Scientist: The target is barstar, with this sequence: METENNFYPGADAENRTTSPTTPERRAPPVPTTRQEARELERLRYEHGTAFEVYLDHLWNGIETITDMEADFSNLHWASYERIEQFVDDFIESLGWADARDHALREWAIPNNILIFDRAAMLEQLRGDFEFHERGGEVHVFIK

The starting minibinder is: MTKQEQYKAQSEKMLRELIELKRAGKGEDNPEYKRLFYQMVKVVPKMDGHADVMHDYYEKLAAV

Folding the sequences together gives this model.
């Protein structure tokens, strides 16, 4: 439910006409020192496309360049060739696959009876994660 | 400190923070709780016996 659905009108930089294009695009980070320029270049190189997705879609415009690696690392879950790999990895990471396997053995349930509904799982995960396709991968971030 | 000891320390710190959030009324439906929970789940799979670790953490969180 949208409780405070009003946009914040007052601080729009558009009044200064500094943007060369429409305001739909977030301005990229601008290093103010050589050290910041080197750090930004390092982050782009080390984290590749996932970091580019972070800059375009996750960076709030407030974190300084020196704080970005921590913010990126806190938000970036992983990147996958296919989204189905995320669902499988998520189930494994929570220990749910092991819990099911224990129940199957304990109760002698045949292997194909208790299965995860991966489509329903993905639907729920869309509420908590952002997915961005780029460079042949799906980049998954925690909201 | 070994990598395993580092992962354990990281995940236990996040578990304590999750417990504090839950005690403050910010449980599983709360966005701050969810974000921290998923950050913890990123670390736990790097630990030996991660399924047992997750089981232990689920029990501790359920007790709050």
């Amino acid at each position: 439910m949208e409780t405070e659905n009003n946009f914040y009108p007052g601080a729009d930089a558009e009044n200064r006409t500094t943007s060369p294009t429409t305001p739909e695009r977030r301005a990229p980070p601008v290093p103010t020192t050589r050290q910041e320029a080197r750090e930004l270049e390092r982050l782009r190189y080390e984290h590749g496309t996932a970091f580019e997705v972070y800059l375009d879609h996750l960076w709030n415009g407030i974190e300084t360049i020196t704080d970005m690696e921590a913010d990126f690392s806190n938000l970036h879950w992983a990147s996958y060739e296919r989204i189905e790999q995320f669902v499988d990895d998520f189930i494994e990471s929570l220990g749910w696959a092991d819990a099911r396997d224990h129940a199957l053995r304990e109760w002698a349930i045949p292997n194909n009876i208790l299965i995860f509904d991966r489509a329903a799982m993905l639907e729920q995960l869309r509420g908590d994660f952002e997915f961005h396709e780029r460079g042949g991968e799906v980049h998954v971030f925690i909201k | 400190m070994t990598k395993q000891e580092q992962y354990k320390a990281q995940s236990e710190k996040m578990l304590r923070e999750l417990i504090e959030l839950k005690r403050a009324g910010k449980g599983e439906d709360n966005p701050e709780y969810k974000r921290l929970f998923y950050q913890m789940v990123k670390v736990v799979p790097k630990m030996d016996g991660h399924a047992d670790v997750m089981h232990d953490y689920y029990e501790k969180l359920a007790a709050v």

Colleague: Every structure and outcome here reflects a computed view of the interface, not a laboratory measurement.

Scientist: How does changing binder tyrosine 38 to tryptophan and lysine 42 to arginine affect the design?

Colleague: It probably underperforms the start, which remains the parent sequence. Both new side chains keep the old contacts, and Trp38 also reaches target Pro9 and Trp77. However, binder His50 and Tyr58 lose their hydrogen bonds to the target, so the added bulk may disturb the fit farther away.

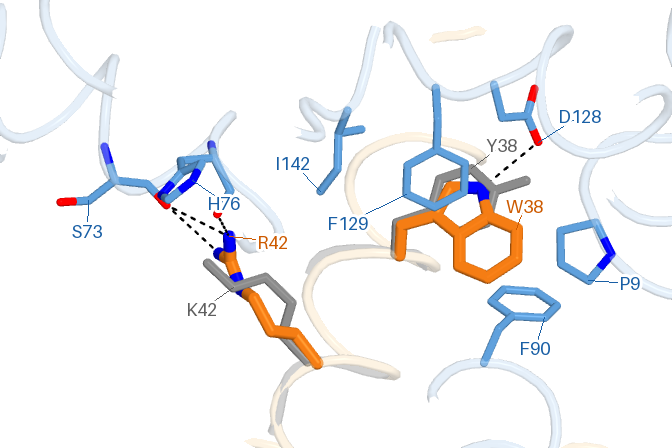
Tyrosine 38 to tryptophan and lysine 42 to arginine near target His76, Phe90 and Asp128, with old side chains gray, new ones orange and target residues blue. These views use one predicted model apiece and draw its polar contacts as dashes; the description keeps to bonds found in a majority of the models.

Scientist: Would it bind better or worse after valine 41 to leucine and alanine 51 to serine?

Colleague: Better, by prediction, and this becomes the parent sequence. Leu41 keeps valine's contacts with target Trp77, Ser93 and Leu94 and extends to Phe90, plausibly filling that largely hydrophobic patch more fully. Ser51 adds a hydrogen bond to target Asp98. Binder Phe37 now meets target Leu94, although binder Tyr58 loses its bond to target Trp96. Either change could account for the gain.

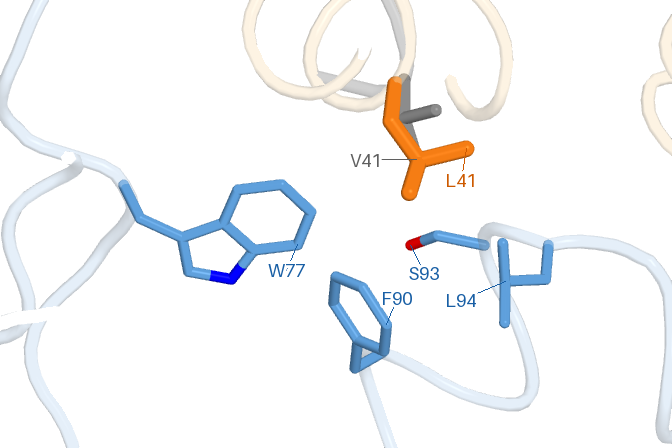
Valine 41 to leucine among target Trp77, Phe90, Ser93 and Leu94.

Scientist: Does changing proline 45 to tyrosine and tyrosine 58 to phenylalanine favour binding?

Colleague: It favours predicted binding, so both join the parent sequence. Proline touched only target Ser93, whereas Tyr45 also lies against Asp89 and Glu92 and hydrogen-bonds to Asp89. Replacing proline may steady the binder's second helix too. Phe58 gives up a hydrogen bond to the backbone of target Leu94 and only grazes the surface. The contacts point toward Tyr45, but this round cannot separate the changes.

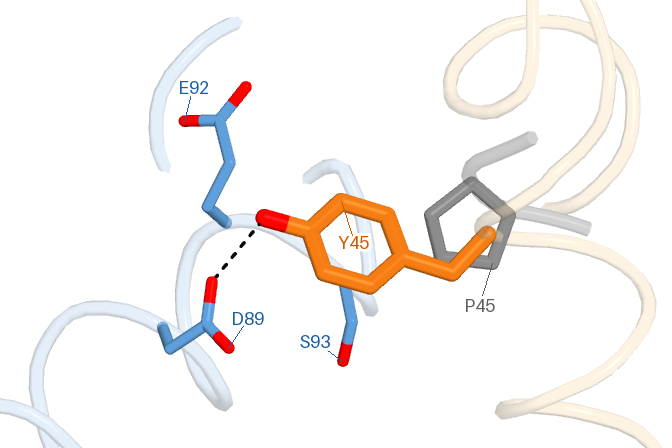
Proline 45 to tyrosine beside target Asp89, Glu92 and Ser93.

Scientist: How do tyrosine 38 to aspartate and glutamine 39 to glycine compare with that parent sequence?

Colleague: They probably fall far short, and no reliable pose emerges. Tyr38 sat against target Phe90, Phe129 and Ile142 and hydrogen-bonded to Asp128, which may repel an aspartate. Glycine removes the side chain that bonded to the backbone of target Asn74, and could loosen the helix.

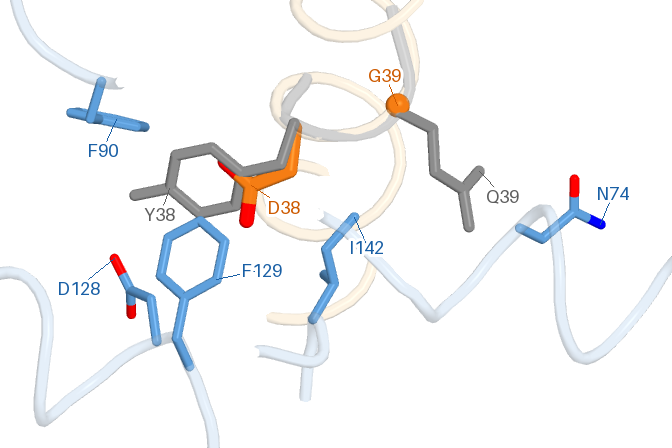
Tyrosine 38 to aspartate and glutamine 39 to glycine, overlaid on the parent pose near target Asn74, Phe90 and Asp128.

Scientist: Better or worse with arginine 35 to glutamate and tyrosine 45 to phenylalanine?

Colleague: Much worse, the prediction says. Arg35 touched target Ile142 and bonded to the backbone of Lys143, while glutamate finds no lasting partner. Phe45 lacks the hydroxyl that bonded to target Asp89 and lies against Trp77, Ser93 and Leu94 as the binder shifts.

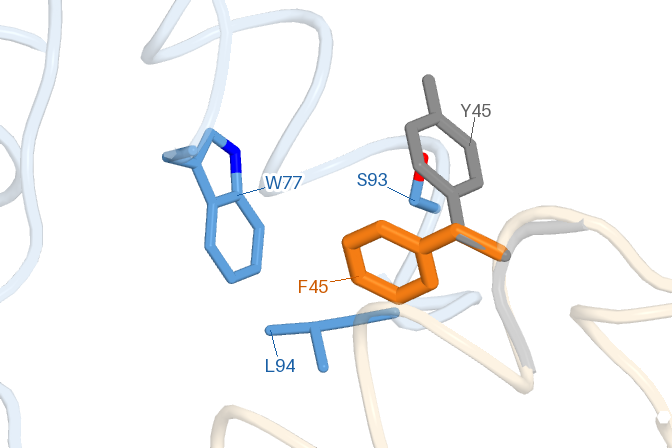
Tyrosine 45 to phenylalanine near target Trp77, Ser93 and Leu94.

Scientist: Do arginine 35 to tyrosine and phenylalanine 58 to histidine help or hinder?

Colleague: They greatly hinder predicted binding. Tyr35 still touches target Ile142 but drops the bond to Lys143. His58 bonds to the backbone of target Leu94, yet the binder moves, and its His50 loses hold of target Glu92 and Ser93. The new bond apparently cannot compensate.

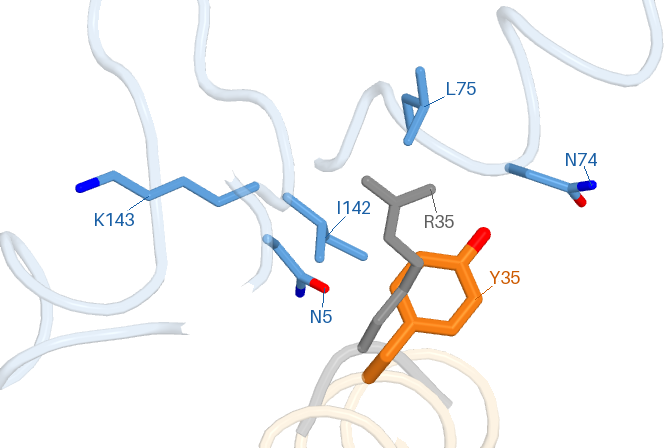
Arginine 35 to tyrosine near target Leu75, Ile142 and Lys143.

Scientist: How does the design fare with leucine 41 to histidine and serine 51 to alanine?

Colleague: It probably trails the parent sequence by a wide margin. His41 keeps leucine's neighbours and adds a hydrogen bond to target Ser93, but a polar ring may suit this greasy patch poorly. Ala51 loses the bond to target Asp98 and meets Gly95 instead, in a shifted pose.

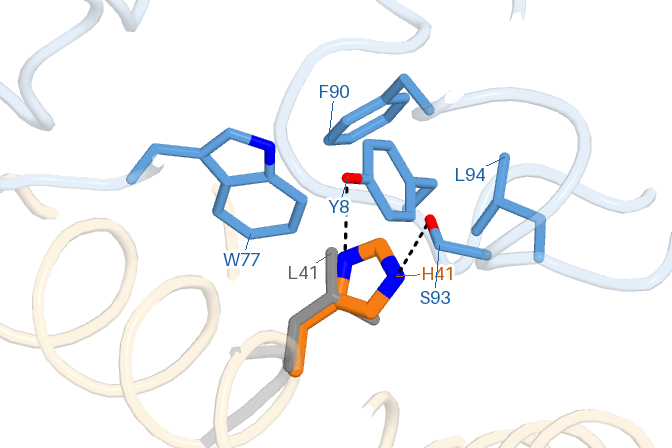
Leucine 41 to histidine among target Trp77, Phe90, Ser93 and Leu94.

Scientist: Would binding be stronger or weaker after lysine 42 to histidine and phenylalanine 58 to leucine?

Colleague: Far weaker, as modelled. Lys42 bonded to the backbone of target Ser73 and His76. Histidine bonds to that of Trp77 instead, perhaps lacking lysine's reach. Leu58 skims the target much as phenylalanine did, and binder His50 loses contact with target Ser93.

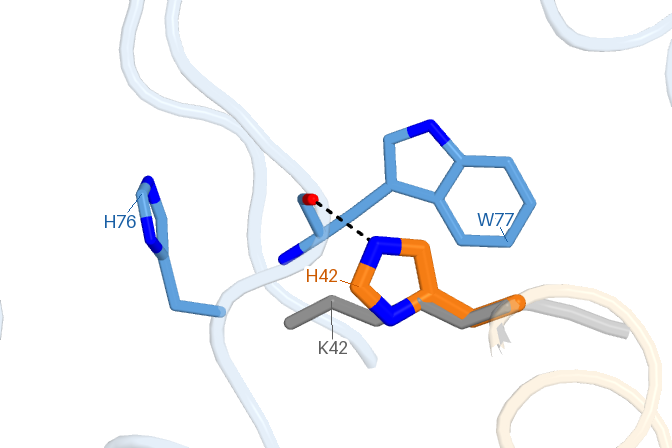
Lysine 42 to histidine beside target His76 and Trp77.

Scientist: Is binding favoured by tyrosine 45 to valine and serine 51 to alanine?

Colleague: It is strongly disfavoured in the prediction. Val45 touches only target Ser93, giving up Asp89 and Glu92, and Ala51 stays against target Asp98 without a hydrogen bond. Both changes remove a hydroxyl paired with a carboxylate, which may explain the drop.

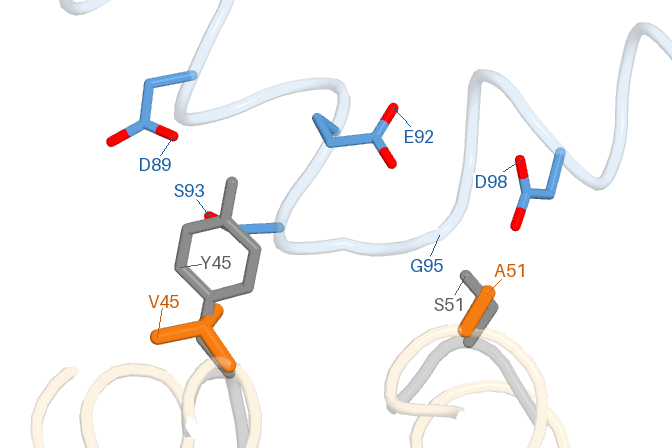
Tyrosine 45 to valine and serine 51 to alanine near target Asp89, Ser93 and Asp98.

Scientist: What is the effect of leucine 41 to serine and lysine 42 to tyrosine?

Colleague: The variant probably does far worse, and its placement is uncertain. Serine is likely too small and polar to replace leucine against target Phe90 and Leu94, while tyrosine lacks the amine that lysine offered the target backbone.

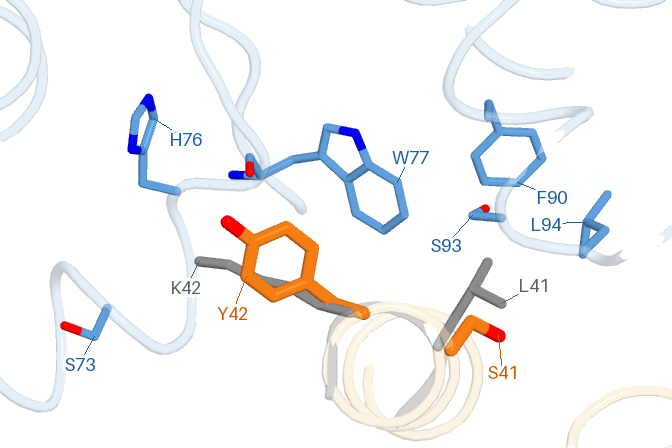
Leucine 41 to serine and lysine 42 to tyrosine, overlaid on the parent pose near target His76, Trp77 and Leu94.

Scientist: Better or worse after lysine 34 to methionine and lysine 42 to valine?

Colleague: Much worse, apparently, with no dependable predicted pose. Lys34 formed a salt bridge with target Asp128, which neutral methionine cannot make. Valine cannot supply Lys42's hydrogen bonds either. Either loss could matter.

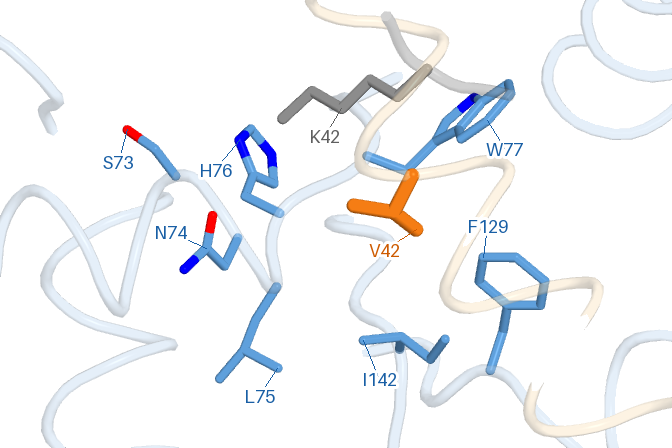
Lysine 42 to valine near target Ser73, His76 and Trp77.

Scientist: Do arginine 35 to aspartate and tyrosine 38 to leucine favour or disfavour binding?

Colleague: They heavily disfavour computed binding, and the complex is too uncertain to read. Aspartate may be unwelcome near the target's terminal carboxylate at Lys143, where arginine bonded. Leucine is hydrophobic but offers neither tyrosine's broad ring nor its hydroxyl for target Asp128.

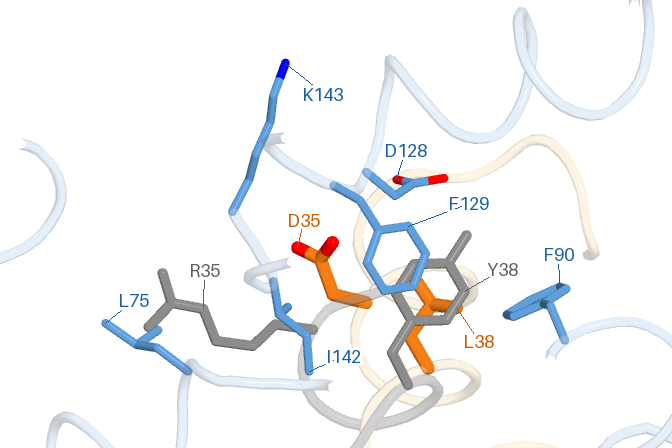
Arginine 35 to aspartate and tyrosine 38 to leucine near target Asp128, Ile142 and Lys143.

Scientist: How do arginine 35 to glutamate and phenylalanine 58 to leucine measure up?

Colleague: They probably underperform the parent sequence badly. Glu35 only brushes target Leu75 and Ile142, with no bond to Lys143. Binder position 58 makes marginal contact before and after, so I suspect the charge reversal, though it is not isolated.

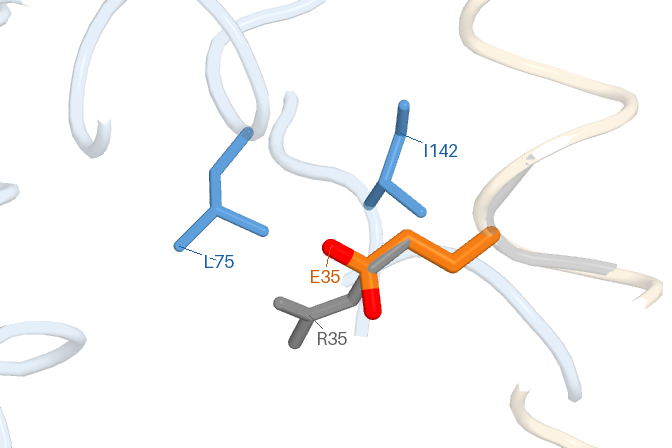
Arginine 35 to glutamate near target Leu75 and Ile142.

Scientist: Would it bind better or worse with leucine 41 to histidine and tyrosine 45 to histidine?

Colleague: Far worse, by prediction. His41 again bonds to target Ser93 while placing polar atoms among hydrophobic residues. His45 retains target Ser93 but loses Asp89 and Glu92, and binder His50 also lets go of target Glu92 and Ser93.

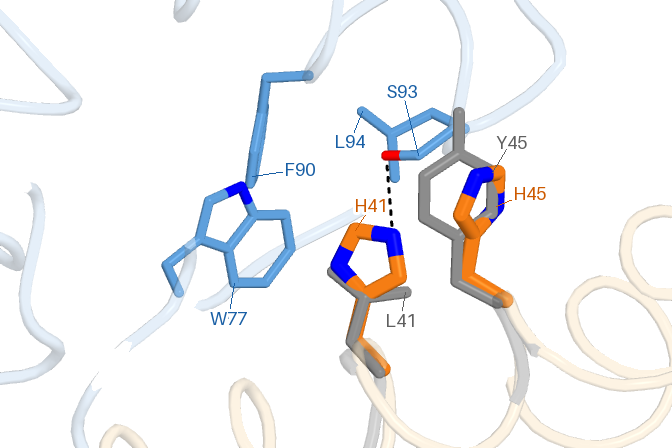
Leucine 41 to histidine and tyrosine 45 to histidine near target Trp77, Phe90, Ser93 and Leu94.

Scientist: Does changing tyrosine 38 to alanine and methionine 54 to isoleucine help or hurt?

Colleague: It hurts expected binding severely, leaving no trustworthy pose. Alanine probably leaves a gap where the ring met target Phe90, Phe129 and Ile142. Branched isoleucine may also fit target Leu94 less well than flexible methionine.

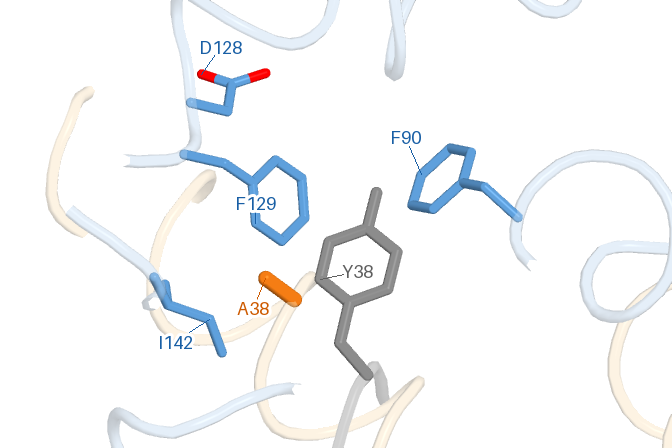
Tyrosine 38 to alanine near target Phe90, Asp128, Phe129 and Ile142.

Scientist: How does the binder do with lysine 42 to glutamate and methionine 54 to leucine?

Colleague: Probably far worse than the parent sequence, and it cannot be placed with confidence. Glutamate cannot donate lysine's hydrogen bonds to the backbone carbonyls of target Ser73 and His76. Whether Leu54 preserves methionine's contact with target Leu94 is unknown.

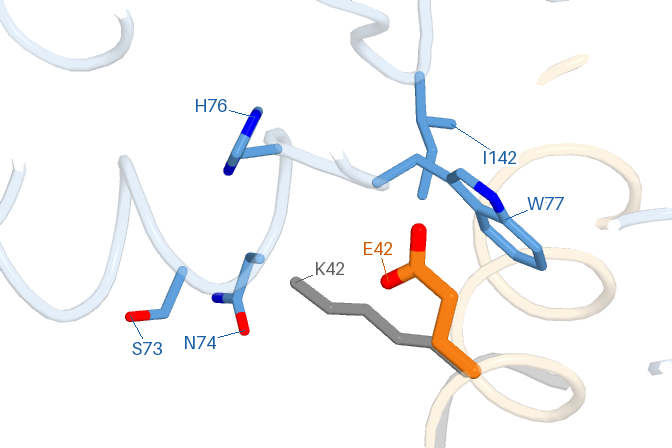
Lysine 42 to glutamate, overlaid on the parent pose near target Ser73, His76 and Trp77.

Scientist: Better or worse after arginine 35 to isoleucine and tyrosine 38 to threonine?

Colleague: Much worse in the prediction, with no clear binding arrangement. Isoleucine cannot make arginine's bond to target Lys143, and threonine, despite its hydroxyl, is probably too short to stand in for tyrosine between target Phe90 and Asp128.

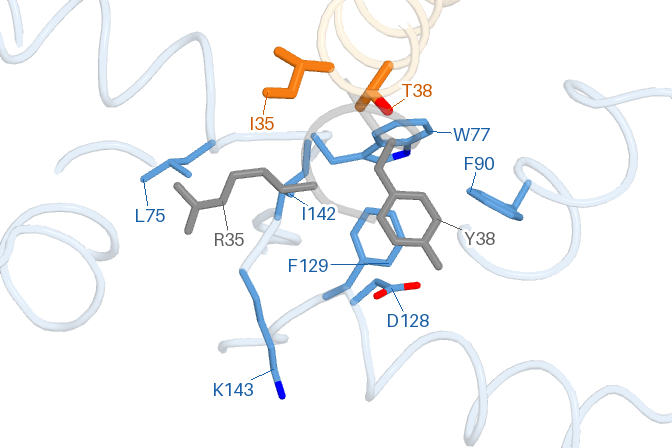
Arginine 35 to isoleucine and tyrosine 38 to threonine near target Phe90, Asp128 and Lys143.

Scientist: Which design comes out best overall?

Colleague: The one from round three, carrying valine 41 to leucine, proline 45 to tyrosine, alanine 51 to serine and tyrosine 58 to phenylalanine. It is predicted to be far better than the start, with a confidently modelled interface.

Its sequence is: MTKQEQYKAQSEKMLRELIELKRAGKGEDNPEYKRLFYQMLKVVYKMDGHSDVMHDYFEKLAAV

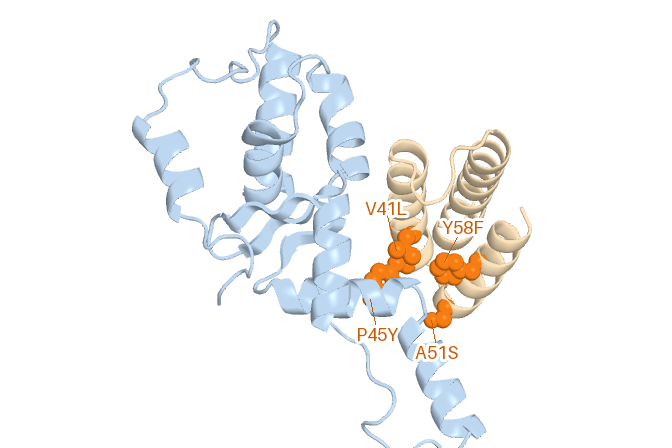
The final complex, with the target pale blue, the binder pale orange and side chains that differ from the start as orange spheres.

Scientist: So what does this target want from a binder?

Colleague: The predictions favour a hydrophobic centre edged with hydrogen bond donors, though the changes came in pairs, so individual roles are inferred. On the binder's second helix, Tyr38 supplies a ring for target Phe90, Phe129 and Ile142 and a hydroxyl for Asp128. Binder Leu41 fills the patch formed by target Trp77, Phe90 and Leu94.

Around them, long positive side chains are favoured: Lys34 for target Asp128, Arg35 for the target's chain end, and Lys42 for the backbone of target Ser73 and His76. Hydroxyls on binder Tyr45 and Ser51 suit target Asp89 and Asp98. Binder Phe37, Gln39, His50 and Met54 add support, while Phe58 is peripheral.

The predictions argue against acidic residues at binder positions 35, 38 and 42, smaller side chains at 38 or 45, and polar ones at 41. They also caution against judging a change by one added contact, since a variant can gain a hydrogen bond locally while losing its grip elsewhere.